# Substitutions in a nanobody designed against a bacterial sensory rhodopsin transducer

The target was a bacterial sensory rhodopsin transducer, with the sequence: MNKEIGAKIWLIPDAYLPEIGDPNLPSHESTCILNVNDKPAKVKFTFYFEDRDPIESKEIIVLPERTWHVRLDKSEEILGVKLERNVPFAIKVESDVKIVVQHSRLDTRQPNLSYMTAIAWNVD

The starting nanobody, numbered sequentially along the chain, was: QVQLVESGGGLVQAGGSLRLSCAASGFDDGPRGGAWYRQAPGKEREWVAAIYVRYPDEKYADSVKGRFTISRDNAKNTVYLQMNSLKPEDTAVYYCYVRHGMQYWGQGTQVTVSA

Backbone model:
Amino acid sequence: MNKEIGAKIWLIPDAYLPEIGDPNLPSHESTCILNVNDKPAKVKFTFYFEDRDPIESKEIIVLPERTWHVRLDKSEEILGVKLERNVPFAIKVESDVKIVVQHSRLDTRQPNLSYMTAIAWNVD
Amino acid sequence: QVQLVESGGGLVQAGGSLRLSCAASGFDDGPRGGAWYRQAPGKEREWVAAIYVRYPDEKYADSVKGRFTISRDNAKNTVYLQMNSLKPEDTAVYYCYVRHGMQYWGQGTQVTVSA
Repeated sequence: MNKEIGAKIWLIPDAYLPEIGDPNLPSHESTCILNVNDKPAKVKFTFYFEDRDPIESKEIIVLPERTWHVRLDKSEEILGVKLERNVPFAIKVESDVKIVVQHSRLDTRQPNLSYMTAIAWNVD
Repeated sequence: QVQLVESGGGLVQAGGSLRLSCAASGFDDGPRGGAWYRQAPGKEREWVAAIYVRYPDEKYADSVKGRFTISRDNAKNTVYLQMNSLKPEDTAVYYCYVRHGMQYWGQGTQVTVSA
């Protein structure tokens, strides 16, 4: 059997939804999930806050050899968890098959735009 | 609103064939991929097959390779699962799954394979 590629647990310590900014290009964050394996990945998010208990999401599926760029500004529709803008949080991403996770933020509150991206921290 | 409707389930003897359909409505954009899952009583839902639309690429769970074929009719926005050489262990409720921004599931269609 070929070795699975990726990891099953990923951590993103810095997450934040800026105010909408440009309504034609709203500020948002994406948690980007890559499944390079030949089986679907069942993926769950846990959101951590400075001042309240964590919240677990419903599971989502990333089909074999596909990606899903999960928009966190649409987290209620996708994940069943409403995330507030202007509140810092952190993310744990768990999967039953190995995946790779990247996180990005687009901030359109200023005309020059701010964009950041980082590979999440993996835990084998 | 978005709907996925499965049909084509039924009772069949081992070795027989069935063809499942998943009709999608409420999506305004072009062709779509899909997947089939199944759930036997007392078991977790398991993946069966997936089809990707733009460059047709079919994936199958090992347990159904060579016996099941997934296909699509773009004009009808319908995904099919042709199930041949059916076995009693294929007995399950079969669900259509689509991701398009959100996740969508059909209500399921029962397939029963008698020995």

All structures and binding outcomes described here were predicted from models, and none was measured.

## 1. Tyr52→Leu and Tyr97→Phe

Relative to the starting design, this variant reduced predicted binding. Tyr52 in CDR2 had rested against target Leu63 and Arg66 and hydrogen-bonded to the Pro64 backbone, whereas leucine touched only Glu65 and Arg66. In CDR3, Phe97 stayed against target Ile61 and Leu63 but lost the hydrogen bond to the Ile61 backbone. Framework Trp47 also left Pro64. Both tyrosine hydroxyls may therefore have mattered.

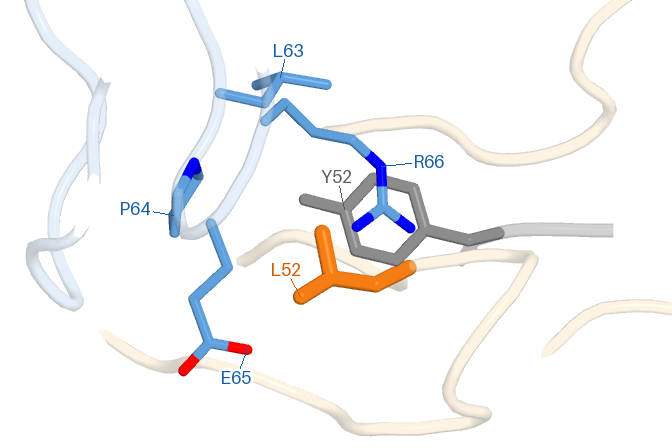
Tyr52→Leu, with the old side chain in gray, the new one in orange, and target Leu63, Pro64, Glu65 and Arg66 in blue. Throughout, dashed lines are the polar contacts of just the one model drawn; the text counts only contacts that most of the models share.

## 2. Lys59→Asn, Arg99→Tyr and Gln103→Trp

These substitutions greatly weakened predicted binding, and the nanobody could not be placed reliably. Lys59 in CDR2 had formed a salt bridge with target Glu65. In CDR3, Arg99 had hydrogen-bonded to the target backbone at Thr67, and Gln103 at Glu59 and Ile61, while both leaned on Trp68. A neutral amide and bulky rings probably could not reproduce these polar interactions.

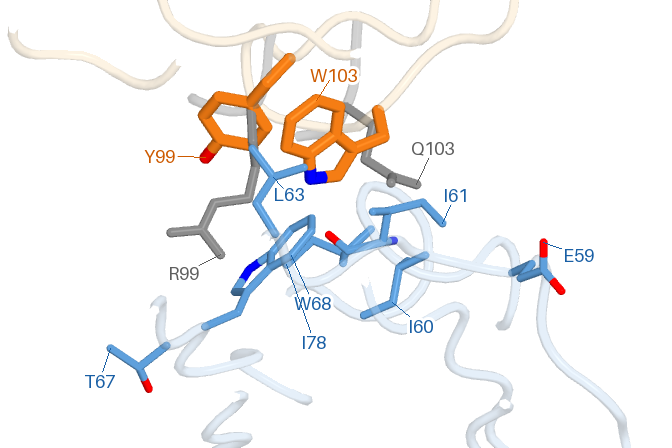
Gln103→Trp and Arg99→Tyr near target Glu59, Ile61, Thr67 and Trp68.

## 3. Ala35→Trp and Tyr97→Ile

Carrying these substitutions, the nanobody was predicted to bind far more weakly than the current lead, still the starting design. No dependable complex emerged. Ala35 in CDR1 had lain against target Leu63, where tryptophan may have been too large, and isoleucine lacked the hydroxyl with which Tyr97 could bond to the target backbone.

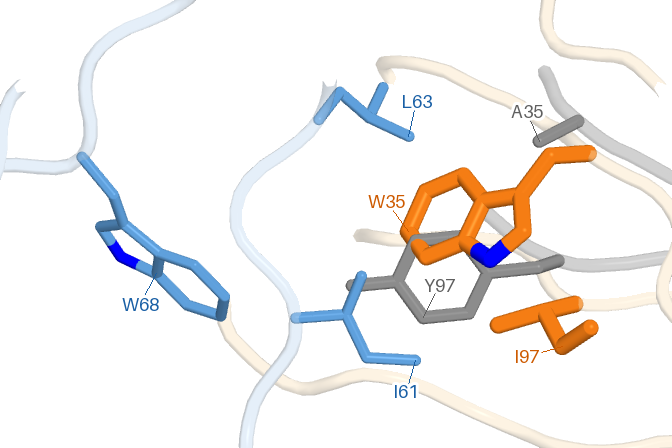
Ala35→Trp and Tyr97→Ile beside target Ile61, Leu63 and Trp68.

## 4. Ala35→Leu and Arg99→His

This pair was strongly affinity-reducing in the model, and the binding geometry was uncertain. Leucine added bulk where alanine already met target Leu63. Histidine, shorter than arginine, may have failed to reach the backbone of target Thr67. Either could have been responsible.

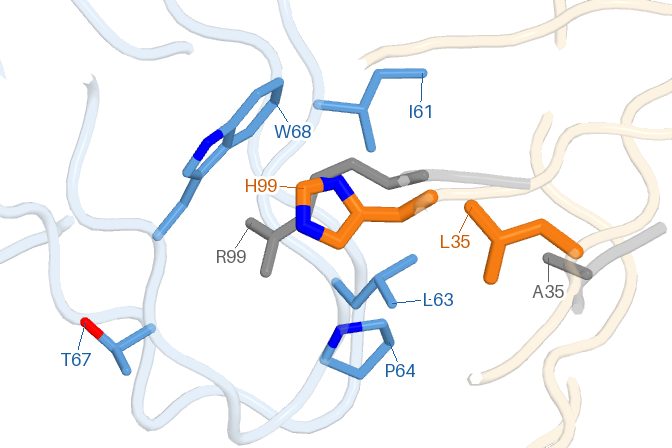
Arg99→His and Ala35→Leu near target Leu63, Thr67 and Trp68.

## 5. Asp57→Lys and Tyr97→Ile

The prediction suggested poorer binding. In CDR2, Asp57 had paired with target Arg66 while lying near the like-charged Glu65, and lysine paired with Glu65 instead. Ile97 only grazed target Ile61, giving up the tyrosine's hydrogen bond and its contact with Leu63. Gln103 also lost its bond to the target's Glu59 backbone. Since a defined complex survived with Ile97 here, Trp35 had probably contributed to the larger loss in variant 3.

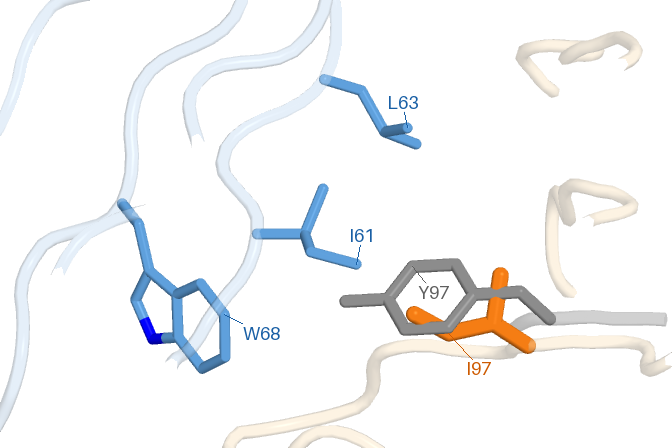
Tyr97→Ile beside target Ile61, Leu63 and Trp68.

## 6. Lys59→Thr and Tyr97→Lys

This variant sharply reduced predicted binding and left the nanobody's orientation unresolved. Threonine could not maintain the salt bridge to target Glu65. Lys97 introduced a charge where a ring had covered target Ile61 and Leu63, probably a poor match for these nonpolar side chains.

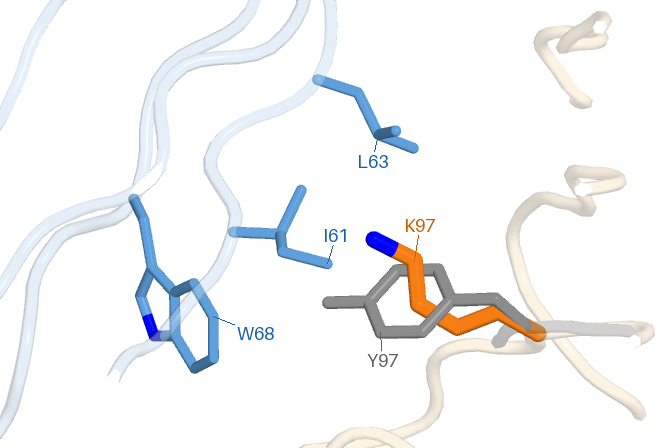
Tyr97→Lys, laid onto the earlier design's pose, near target Ile61, Leu63 and Trp68.

## 7. Tyr52→Ala and Gln103→Leu

These substitutions weakened modelled binding severely, with no credible docking arrangement. Alanine removed the ring that had lain against target Leu63 and Arg66. Leucine resembled glutamine in size but lacked its amide. Neither new side chain could hydrogen-bond to the target backbone, which plausibly explained the loss.

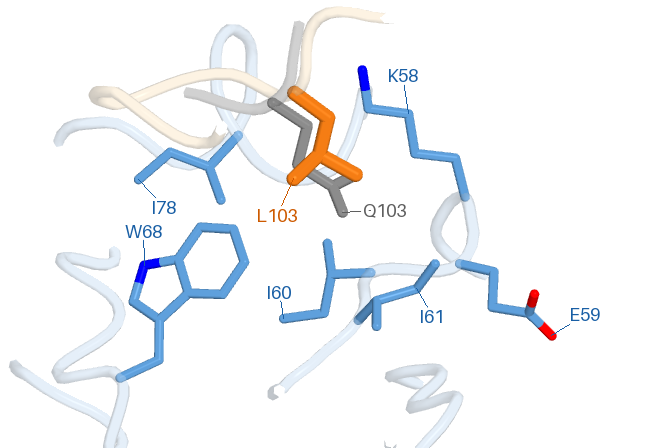
Gln103→Leu near target Glu59, Ile60, Ile61 and Trp68.

## 8. Tyr52→Glu, Lys59→Asn and Tyr97→Leu

With these substitutions, the predicted interaction was much weaker than that of the current lead, and its geometry was undetermined. Glu52 might in principle have paired with target Arg66, but any such gain apparently did not offset removing both tyrosine rings and the charge facing target Glu65.

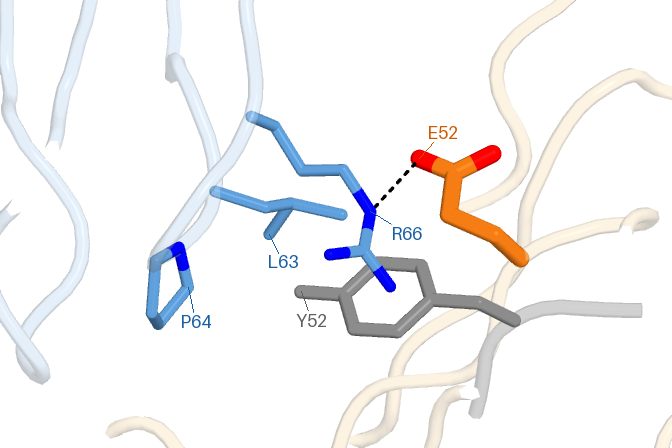
Tyr52→Glu beside target Leu63, Pro64 and Arg66.

## 9. Lys59→Arg and Met102→Ala

This variant was predicted to enhance affinity, and it became the current lead. Arg59 preserved the salt bridge to target Glu65, despite lying near the positive Arg66. In CDR3, Ala102 still touched Glu77 on a target helix, so methionine's length seemed unnecessary. The contacts did not show which substitution brought the gain.

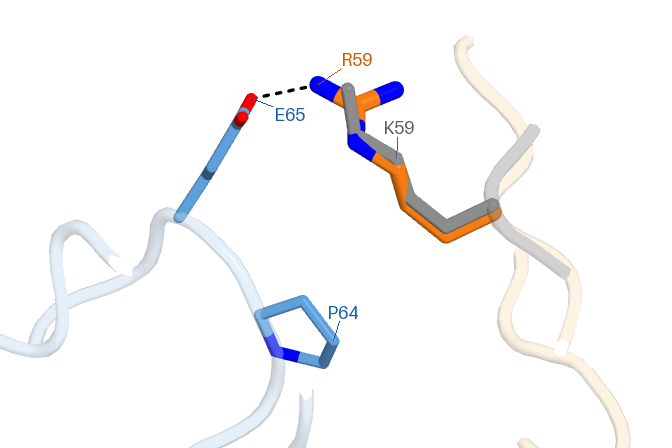
Lys59→Arg beside target Pro64 and Glu65.

## 10. Tyr52→Asn and Gly101→Ala

The model suggested far poorer binding. Asn52 retained contact with target Arg66 but lost Leu63 and the hydrogen bond to Pro64, probably because it was too short. Ala101 in CDR3, like glycine, merely brushed target Trp68 and Ile78. The salt bridge between framework Glu44 and target Lys42 also disappeared.

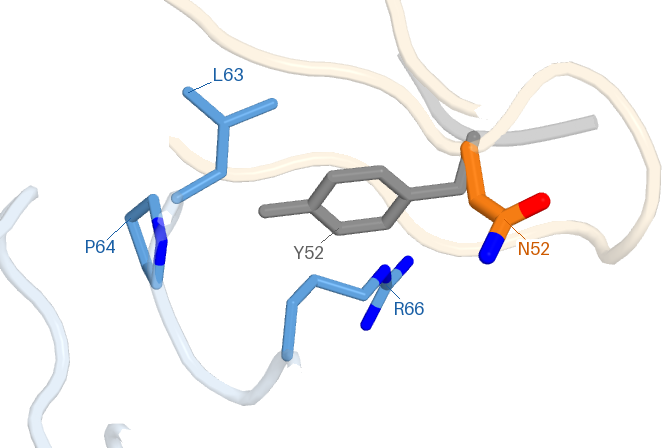
Tyr52→Asn beside target Leu63, Pro64 and Arg66.

## 11. Asp57→Ala, Arg59→Lys and His100→Ser

This variant did essentially nothing to predicted binding and was not retained. Asp57 made only marginal contact with target Arg66 in the current lead, as did alanine in its place. Lys59 kept the salt bridge to target Glu65, and neither residue at CDR3 position 100 engaged the target consistently. Either positive side chain thus appeared serviceable at position 59.

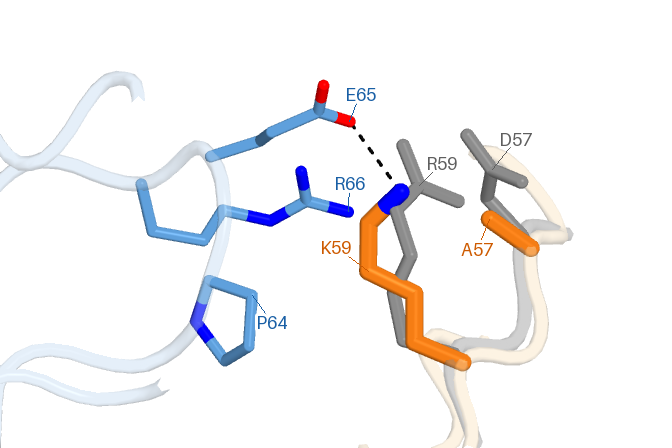
Arg59→Lys and Asp57→Ala near target Pro64, Glu65 and Arg66.

## 12. Pro56→Asp and Asp57→Ala

This pair weakened predicted binding. CDR2 position 56 had no persistent target contact before or after, and position 57 remained at the fringe of target Arg66, but framework Glu44 lost its salt bridge to target Lys42. Because Ala57 had appeared in the neutral variant 11, losing proline's constraint on the loop was a possible cause.

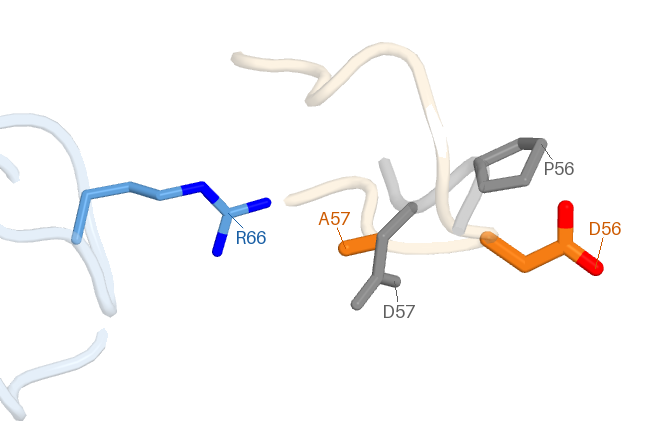
Asp57→Ala and Pro56→Asp near target Arg66.

## 13. Tyr52→His and Arg99→Val

Carrying these substitutions, the nanobody formed a far weaker predicted interaction than the current lead. His52 touched target Arg66 but neither reached Leu63 nor bonded to Pro64. Val99 stayed against target Trp68 without the hydrogen bond to Thr67. Arg59 gained contact with Glu65 and eased away from Arg66, which apparently did not compensate for the lost backbone bonds.

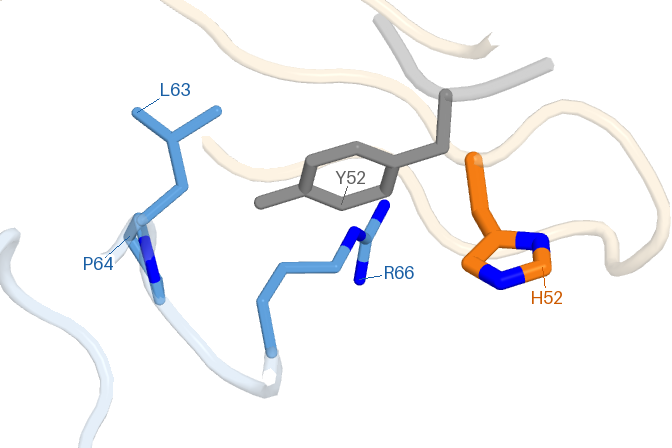
Tyr52→His beside target Leu63, Pro64 and Arg66.

## 14. Ala35→Tyr and Gly101→Phe

The computed change was strongly affinity-reducing, and no trustworthy complex was obtained. Large rings replaced an alanine touching target Leu63 and a glycine skimming Trp68 and Ile78. Crowding was plausible at either site, and every enlargement of Ala35 had accompanied a similar loss, though always alongside another substitution.

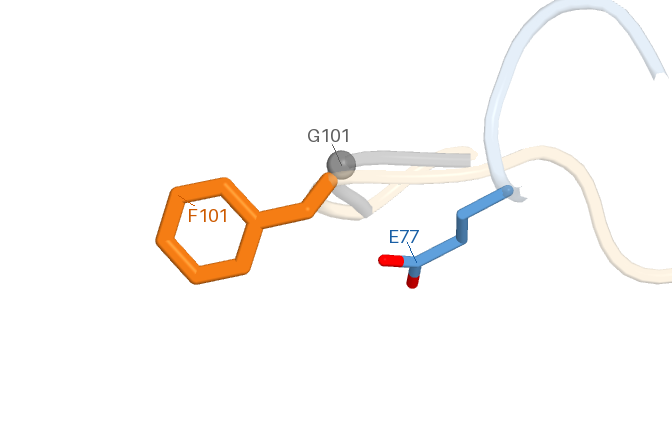
Gly101→Phe near target Glu77.

## 15. Tyr97→Leu and Gln103→Asp

Modelling suggested much poorer binding, without a well-defined orientation. Both original residues had hydrogen-bonded to the backbone of target Ile61. Leucine's side chain could not do so, while aspartate was shorter than glutamine, lacked its donor group and brought negative charge toward target Glu59.

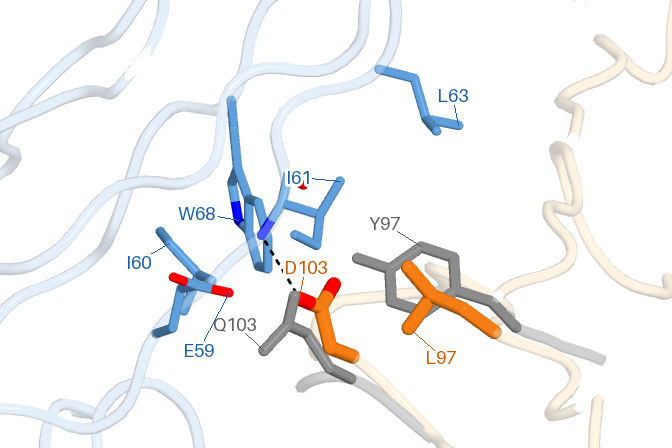
Gln103→Asp and Tyr97→Leu near target Glu59, Ile60, Ile61 and Leu63.

## 16. Tyr52→Leu, Arg99→Lys and Gln103→Lys

This variant greatly reduced predicted binding, and its placement was unreliable. Leu52 had earlier lost the bond to target Pro64. The lysines were long and polar, but their amines probably could not reproduce the hydrogen-bonding geometry of arginine at target Thr67 or of glutamine at Glu59 and Ile61.

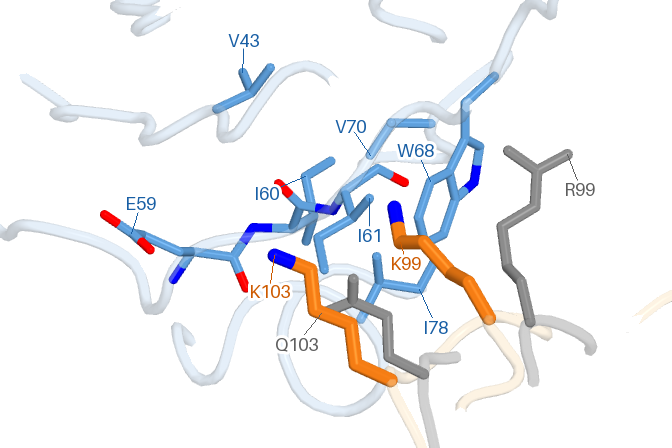
Arg99→Lys and Gln103→Lys, laid onto the earlier design's pose, near target Glu59, Ile60, Ile61 and Trp68.

## 17. Gly34→Met, Tyr55→Asp and Gly101→Glu

These substitutions strengthened predicted binding, and the variant became the current lead. Where glycine had scarcely met the target, Glu101 formed a salt bridge with Lys74 in a target loop. Arg59 also gained contact with target Pro64, and Ala102 with Ile78. Positions 34 in CDR1 and 55 in CDR2 made no lasting contact in either form. The new charge pair was the likeliest explanation, although it was not tested alone.

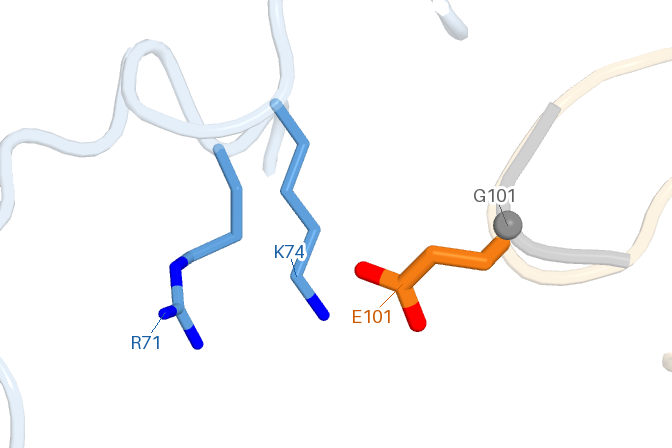
Gly101→Glu beside target Arg71 and Lys74.

## 18. Pro31→Ile and His100→Ser

With this pair, the predicted interaction was stronger than that of the current lead, which the variant replaced. Neither position 31 in CDR1 nor position 100 in CDR3 touched the target steadily, before or after. The contacts therefore did not explain the gain, though an effect on loop shape was possible.

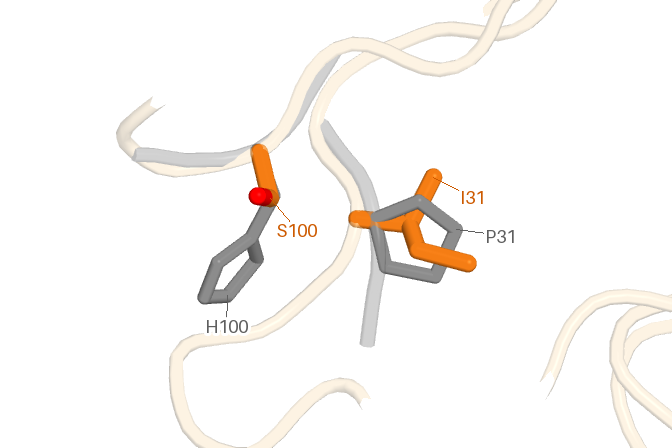
His100→Ser and Pro31→Ile, with no target residue close enough to be drawn.

## 19. Arg59→Lys and Gln103→Asn

This variant was predicted to reduce affinity greatly. Lys59 kept the contacts with target Pro64 and Glu65. Asn103 still lay against target Ile60 and Trp68 but lost the backbone bonds to Glu59 and Ile61. Elsewhere, Glu44 parted from target Lys42, and Asp57 approached the like-charged Glu65. Since Lys59 had been tolerated earlier, shortening glutamine by one methylene was the more probable cause.

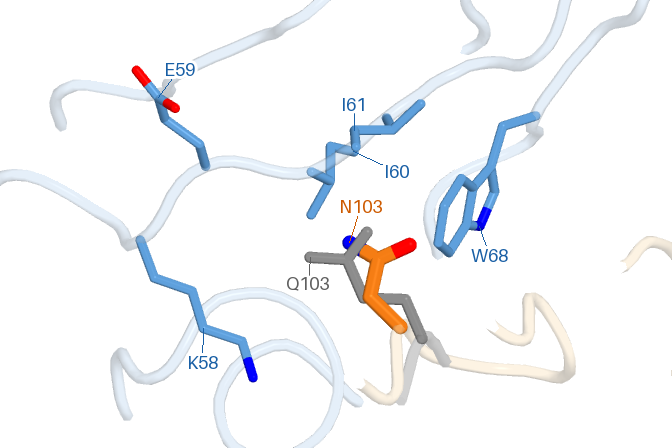
Gln103→Asn near target Glu59, Ile60, Ile61 and Trp68.

## The final design and the target's preferences

Variant 18 was the best overall, with a confidently modelled interface and far better predicted binding than the start. It carried Pro31→Ile, Gly34→Met, Tyr55→Asp, Lys59→Arg, His100→Ser, Gly101→Glu and Met102→Ala.

Its sequence was: QVQLVESGGGLVQAGGSLRLSCAASGFDDGIRGMAWYRQAPGKEREWVAAIYVRDPDERYADSVKGRFTISRDNAKNTVYLQMNSLKPEDTAVYYCYVRSEAQYWGQGTQVTVSA

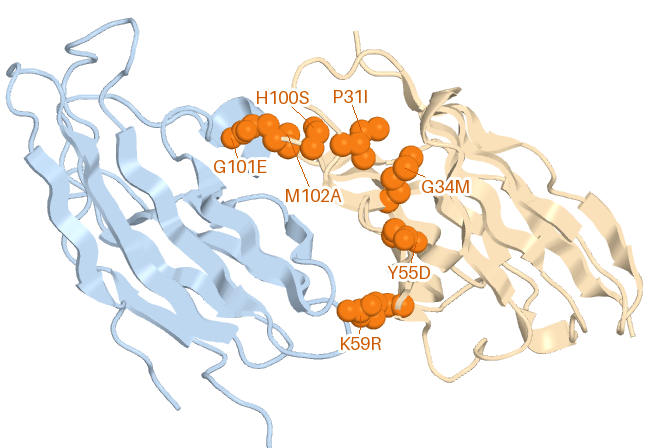
The final complex, with the target in pale blue, the nanobody in pale orange and side chains differing from the start as orange spheres.

The predictions favored side chains that both covered the target's surface from Glu59 to Trp68 and hydrogen-bonded to its backbone. These were Tyr52 bonding to Pro64, Tyr97 to Ile61, Arg99 to Thr67, and Gln103 to Glu59 and Ile61. Every variant altering one of them fared worse, although none was a single substitution. Framework Tyr37 and Trp105 added aromatic contact with target Ile61, and Trp47 with Lys39, Pro40 and Pro64.

Around this core, the models favored complementary charges: arginine or lysine at position 59 facing target Glu65, Glu101 facing Lys74, and Glu44 facing Lys42. Asp57 paired with target Arg66 but seemed less essential. Alanine sufficed at position 102 against target Glu77 and Ile78, with Tyr104 hydrogen-bonding to Glu77. The predictions argued against enlarging Ala35, removing the positive charge at position 59, and replacing the backbone-bonding residues, even with close chemical relatives.